# Editing a minibinder against a DinB family protein

The binder covers a mostly helical surface on a DinB family protein from a Gemmatimonadota bacterium, where nonpolar side chains lie among many charged ones.

Target sequence: MLPTLLHHLIWADLRTASALDSIAEPPAELLRTWGHLLAAEATWLARLAGREPEVPIWPTLDREACRALMVRNHDELRRWAAAPSADLDATVAYANSRGTRFENRVSDILHHVAMHGMYHRGQVAQEVRRLGGEPVSTDLIFYLREQ

Starting binder, 66 residues: SDEILKEIKELIAEAEALYKSGKFTKEDYDYFKENLAYFANTPLTAETMEAFEALLDLFKEVVKSN

Helix 2 of the binder runs past the target's Ile10, Leu14, Arg67, His74 and Tyr143, while helix 3 lies along its Ala65, Ala68, Val71, Asp75 and Arg78. All structures and outcomes here are computed, not measured. Each trial edits the baseline, the best design so far, and is compared with it.

## Trial 1: alanine in place of Leu58

Alanine at this helix 3 position is predicted to boost binding greatly. Leucine rested against the target's Asp75 and Arg78, which alanine only grazes. New contacts form between the binder's Tyr31, Phe39 and Ala54 and the target's Arg78, Val71 and Asp75, respectively. Removing bulk may let the helices settle closer. Ala58 joins the baseline.

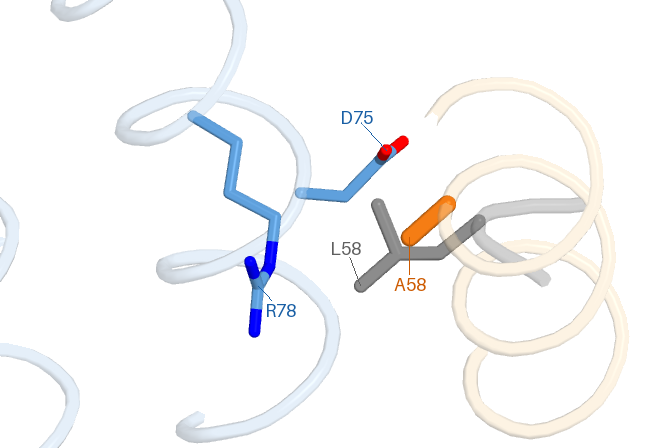
Alanine in place of Leu58 near the target's Asp75 and Arg78, with the old side chain gray, the new one orange and target residues blue. Only one of the repeated predictions is pictured each time, with dashes for its possible hydrogen bonds; the text follows the consensus of the predictions, so the two can differ.

## Trial 2: isoleucine in place of Ala51

With isoleucine here in helix 3, the design ranks far worse. Alanine sat against the target's Ala68, but the variant cannot be placed with confidence. Isoleucine branches close to the backbone, which may fit this spot poorly. Ala51 stays.

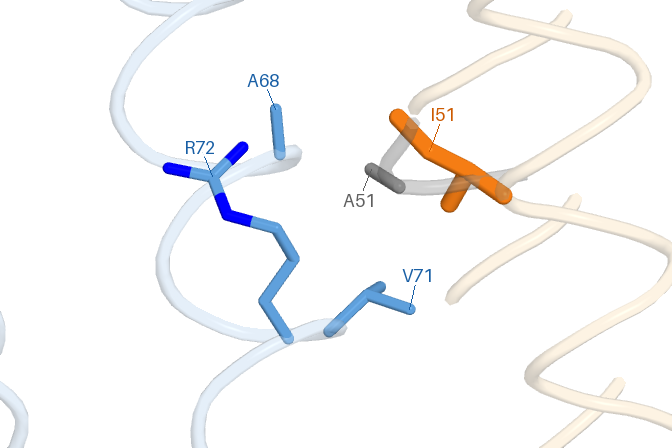
Isoleucine in place of Ala51, overlaid on the earlier pose beside the target's Ala68, Val71 and Arg72.

## Trial 3: phenylalanine in place of Glu27

Phenylalanine at this helix 2 site comes out ahead in the prediction. Glutamate hydrogen-bonded to the target's Tyr143; the ring instead lies against its His7, Ile10 and Arg78. That added nonpolar contact appears to outweigh losses elsewhere, including the binder's Asp28 salt bridge and Tyr31 hydrogen bond. Phe27 is carried forward.

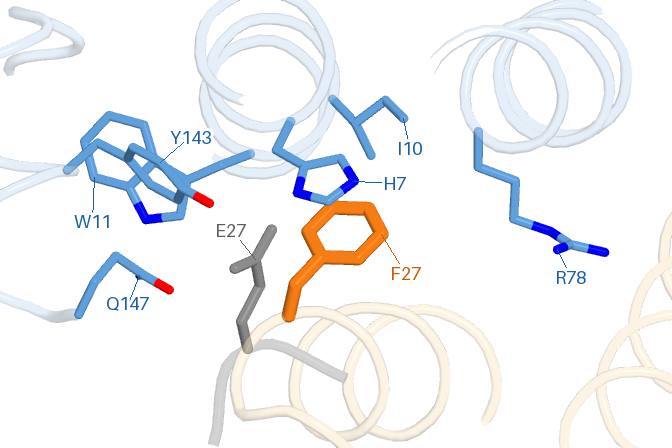
Phenylalanine in place of Glu27, with the target's His7, Ile10, Trp11, Arg78 and Tyr143.

## Trial 4: isoleucine in place of Ala58

Isoleucine at 58 is expected to make a weaker binder. It restores packing against the target's Asp75 and Arg78, but the binder's Tyr31 loses Arg78 and its Ala51 loses the target's Val71. Like leucine, it may prop the surfaces apart. Alanine remains.

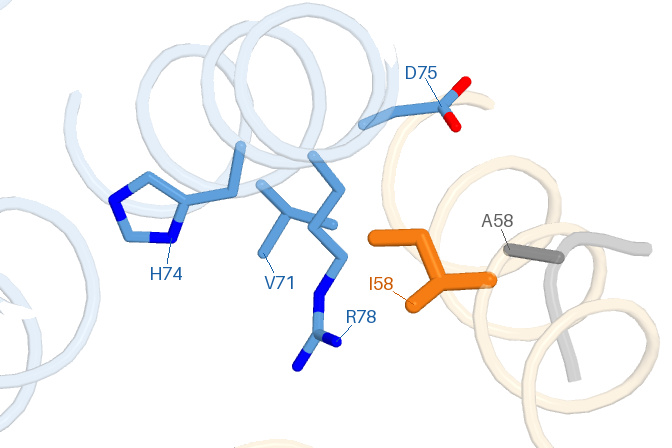
Isoleucine in place of Ala58, with the target's Val71, His74, Asp75 and Arg78.

## Trial 5: glutamate in place of Phe27, glutamine in place of Asp28 and Thr48, lysine in place of Glu61

Together, these edits to helices 2 and 3 leave the design far less likely to bind, by the model. No reliable pose emerges. The Phe27 ring is gone, and lysine puts a positive charge where Glu61 paired with the target's Arg79. Either could hurt, but no single edit can be blamed. None is kept.

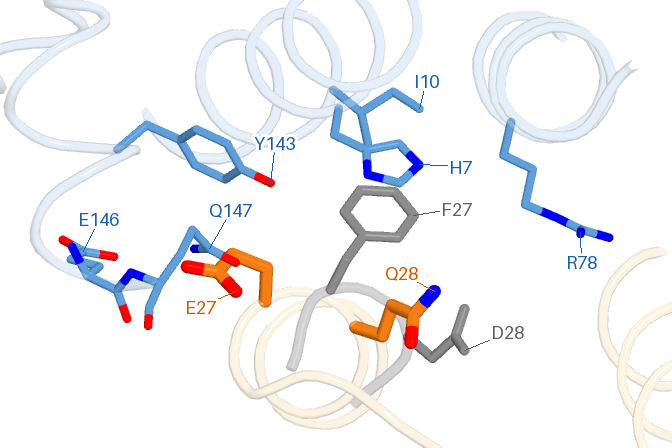
Glutamate in place of Phe27 and glutamine in place of Asp28, overlaid on the earlier pose near the target's His7, Ile10 and Arg78.

## Trial 6: leucine in place of Asn35

Leucine here in helix 2 falls far behind in the prediction. Asparagine brushed the target's Leu14, Arg67 and Val71, whereas leucine packs against Leu14 alone. That looks reasonable chemically, and the contacts do not explain the drop. Asn35 stays.

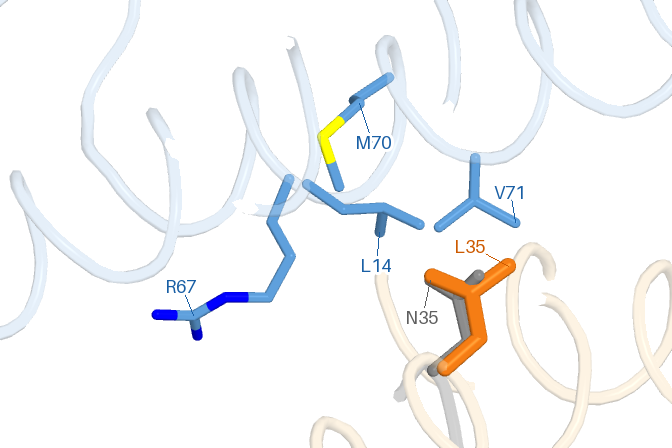
Leucine in place of Asn35, with the target's Leu14, Arg67, Met70 and Val71.

## Trial 7: serine in place of Glu47, tyrosine in place of Ala51

This pair of helix 3 edits ranks better. Glutamate touched the target's Ala65; serine hydrogen-bonds to its Asp62 and meets Glu64, removing a negative charge near those acids. Tyrosine keeps alanine's contacts with the target's Ala68 and Val71 and adds a hydrogen bond to Arg67. The pose shifts, and the binder's Tyr31 regains its bond to the target's His74.

Both edits enter the baseline, with their shares of the gain unknown. Since tyrosine fits here, size alone probably does not explain the isoleucine result.

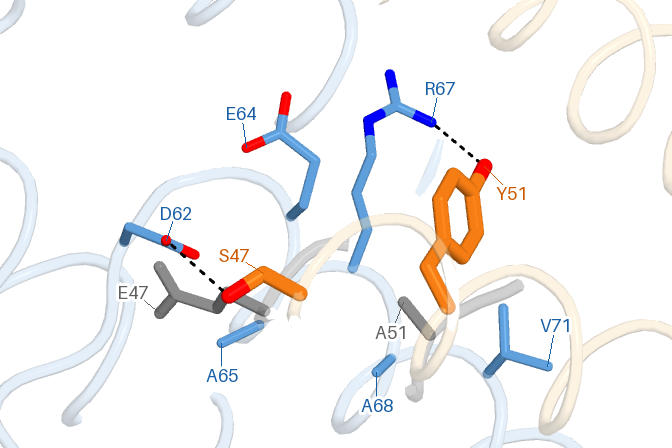
Tyrosine in place of Ala51 and serine in place of Glu47 near the target's Asp62, Glu64, Arg67 and Val71, with the old binder overlaid on the new pose.

## Trial 8: glutamate in place of Asp28, alanine in place of Thr48

These edits are predicted to diminish binding sharply. Asp28 in helix 2 lightly touched the target's Arg78, as Thr48 in helix 3 did its Glu64. The variant has no dependable pose, and such slight contacts do not explain why. Both edits are dropped.

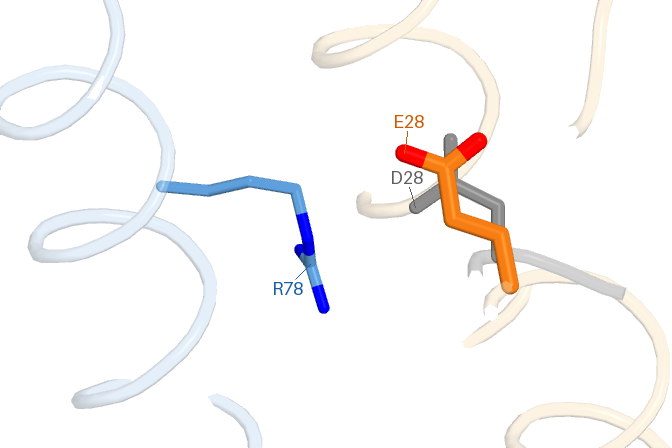
Glutamate in place of Asp28, overlaid on the earlier pose beside the target's Arg78.

## Trial 9: glutamine in place of Glu14, alanine in place of Thr48, lysine in place of Leu56, serine in place of Glu61

The combination is expected to be a stronger binder. In helix 3, Ser61 hydrogen-bonds to the target's Asp75 and Arg79, where glutamate had put a like charge against Asp75. Ala48 packs more closely on the target's Glu64 than threonine did. Binder positions 14 (helix 1) and 56 (helix 3) make no lasting target contact before or after.

All are kept, though none can be credited alone. Because Ala48 is tolerated here, Glu28 becomes the likelier cause in trial 8.

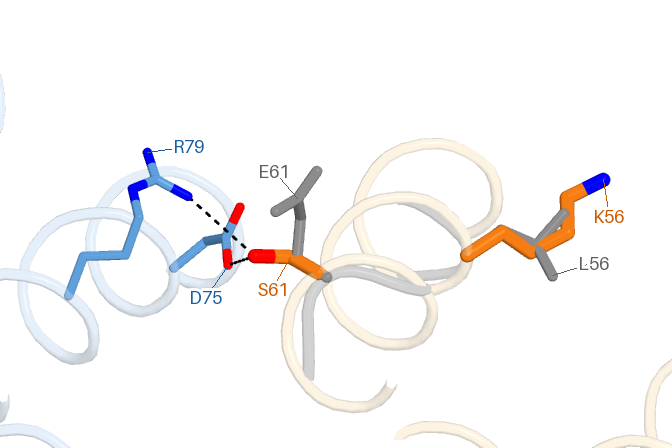
Serine in place of Glu61 and lysine in place of Leu56, with the target's Asp75 and Arg79.

## Trial 10: phenylalanine in place of Tyr31

With phenylalanine at this helix 2 position, the design is much less likely to bind, by the model. Tyrosine lay against the target's Ile10, Leu14 and His74 and hydrogen-bonded to His74. Removing just its hydroxyl leaves the pose uncertain, suggesting that this group helps anchor the ring. Tyr31 is retained.

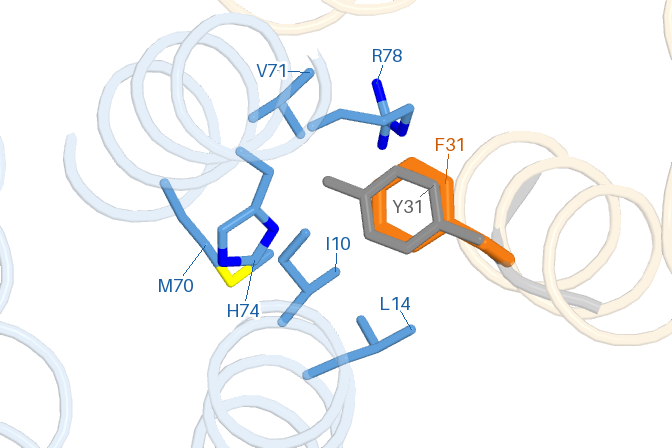
Phenylalanine in place of Tyr31, overlaid on the earlier pose near the target's Ile10, Leu14 and His74.

## Trial 11: leucine in place of Asn35, lysine in place of Ser47

The two edits come out behind in the prediction. Leucine turns light contacts with the target's Leu14 and Val71 into firmer packing. Lysine reaches the target's Asp62 and Glu64 but, despite its complementary charge, forms no salt bridge and loses serine's hydrogen bond. Trial 6 makes leucine suspect, while lysine's own effect is unresolved. The baseline stands.

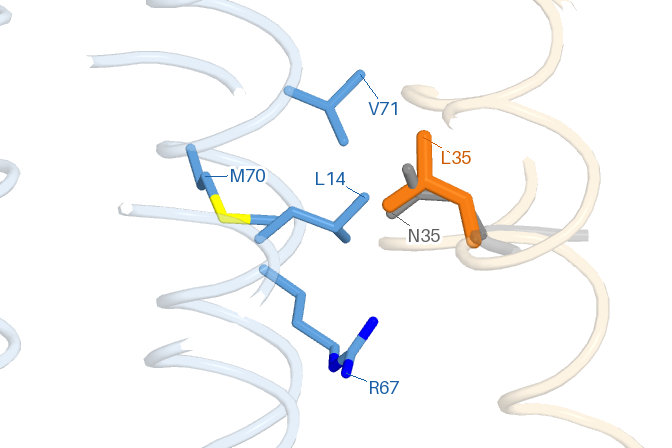
Leucine in place of Asn35 among the target's Leu14, Arg67, Met70 and Val71.

## Trial 12: tyrosine in place of Glu50

Tyrosine at this helix 3 site ranks worse. It preserves contact with the target's Ala68 but gives up the salt bridge to Arg72. The binder's Asp57 picks up that arginine, apparently without making up the loss, and its Glu34 loses a hydrogen bond to the target's Ser18. Glu50 stays.

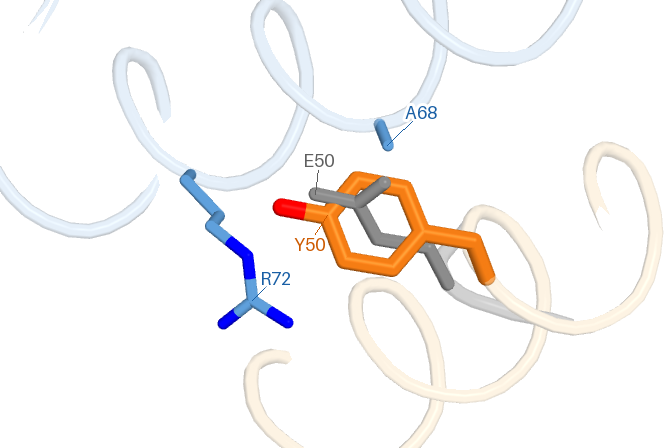
Tyrosine in place of Glu50, with the target's Ala68 and Arg72.

## Trial 13: tryptophan in place of Ala54

Tryptophan here in helix 3 is expected to make a much weaker binder. Alanine fitted against the target's Val71. The large ring lies on the target's Arg72 instead, and that residue's salt bridge with the binder's Glu50 disappears, suggesting crowding. Ala54 remains.

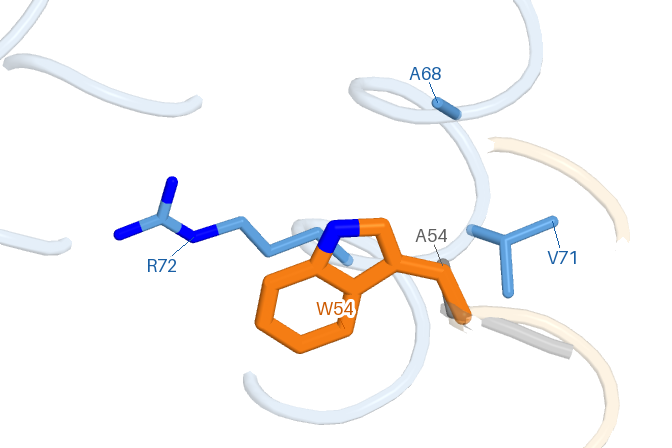
Tryptophan in place of Ala54, with the target's Ala68, Val71 and Arg72.

## Trial 14: threonine in place of Asp28

Predicted binding diminishes greatly with threonine at 28. In this baseline, aspartate forms a salt bridge with the target's Arg78, which neutral threonine cannot, and no trustworthy pose is found. Glutamate kept the charge in trial 8 and also fared badly, so length or shape may matter too. Asp28 is retained.

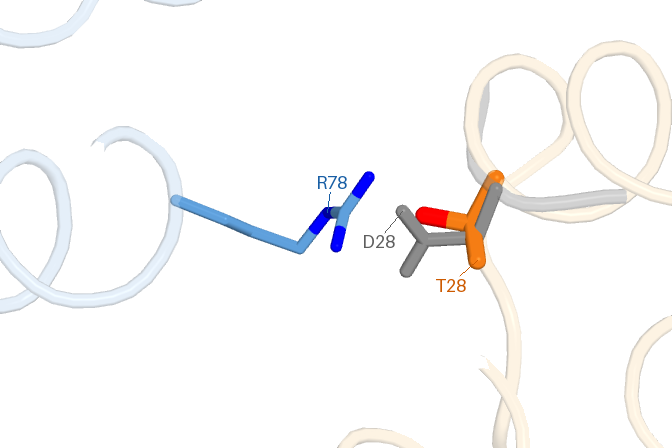
Threonine in place of Asp28, overlaid on the earlier pose beside the target's Arg78.

## Trial 15: threonine in place of Asn35, phenylalanine in place of Tyr38

This helix 2 pair ranks far worse. Threonine packs on the target's Leu14, where asparagine lightly touched a wider patch. Phenylalanine keeps the target's Arg67 but loses tyrosine's contact with Asp21 and its hydrogen bond to Glu64. The missing hydroxyl is a plausible cause, though threonine may contribute. Neither edit is adopted.

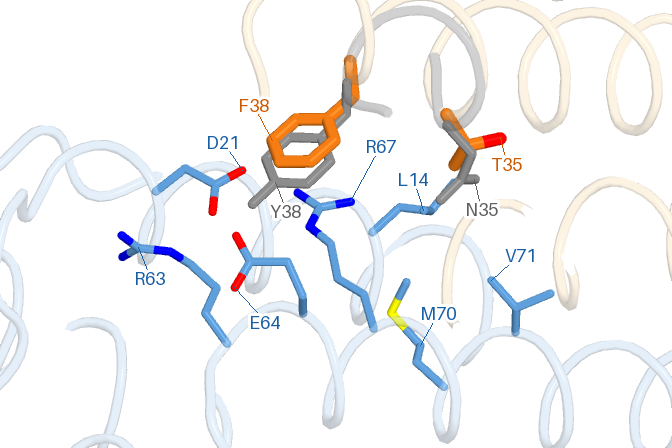
Phenylalanine in place of Tyr38 and threonine in place of Asn35, with the target's Leu14, Asp21, Glu64 and Arg67.

## Trial 16: leucine in place of Phe27, serine in place of Asp28, alanine in place of Glu50, isoleucine in place of Leu55

As a set, these edits land far behind in the prediction. The model cannot settle on a pose. They remove the ring beside the target's His7, Ile10, Trp11 and Tyr143, eliminate the salt bridges to its Arg78 and Arg72, and reshape a side chain on its Val71. Their effects cannot be separated, and none is kept.

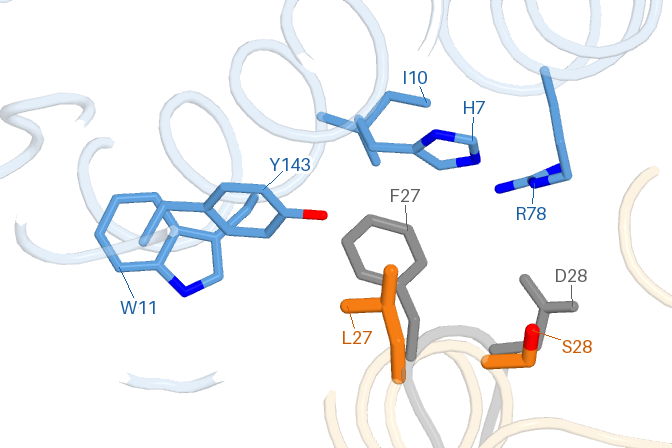
Leucine in place of Phe27 and serine in place of Asp28, overlaid on the earlier pose near the target's His7, Ile10, Trp11, Arg78 and Tyr143.

## The final design

The best design is the one from trial 9, which ranks far better than the start and has a confidently predicted interface. It carries Gln14, Phe27, Ser47, Ala48, Tyr51, Lys56, Ala58 and Ser61.

Final sequence: SDEILKEIKELIAQAEALYKSGKFTKFDYDYFKENLAYFANTPLTASAMEYFEALKDAFKSVVKSN

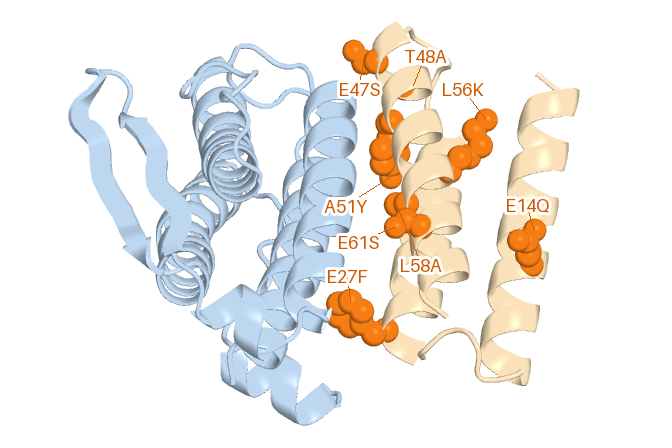
The final complex, with the target pale blue, the binder pale orange and side chains that differ from the start as orange spheres.

## What this target wants from a binder

On binder helix 2, the predictions favor an aromatic ring at 27 against the target's His7 and Ile10, aspartate at 28 opposite its Arg78, and tyrosine at 31 bonding to its His74. Asn35 and Tyr38 are best left alone, though Tyr38 was never changed by itself.

On helix 3, they favor alanine at 54 and 58, facing the target's Val71 and Asp75, and glutamate at 50 to pair with its Arg72. Tyr51 reaching the target's Arg67, and serines at 47 and 61 bonding to its Asp62 and Asp75, are supported only as parts of combined edits.

The predictions argue against bulk at binder positions 54 and 58, isoleucine at 51, leucine at 35, and losing Tyr31's hydroxyl or the acids at 28 and 50.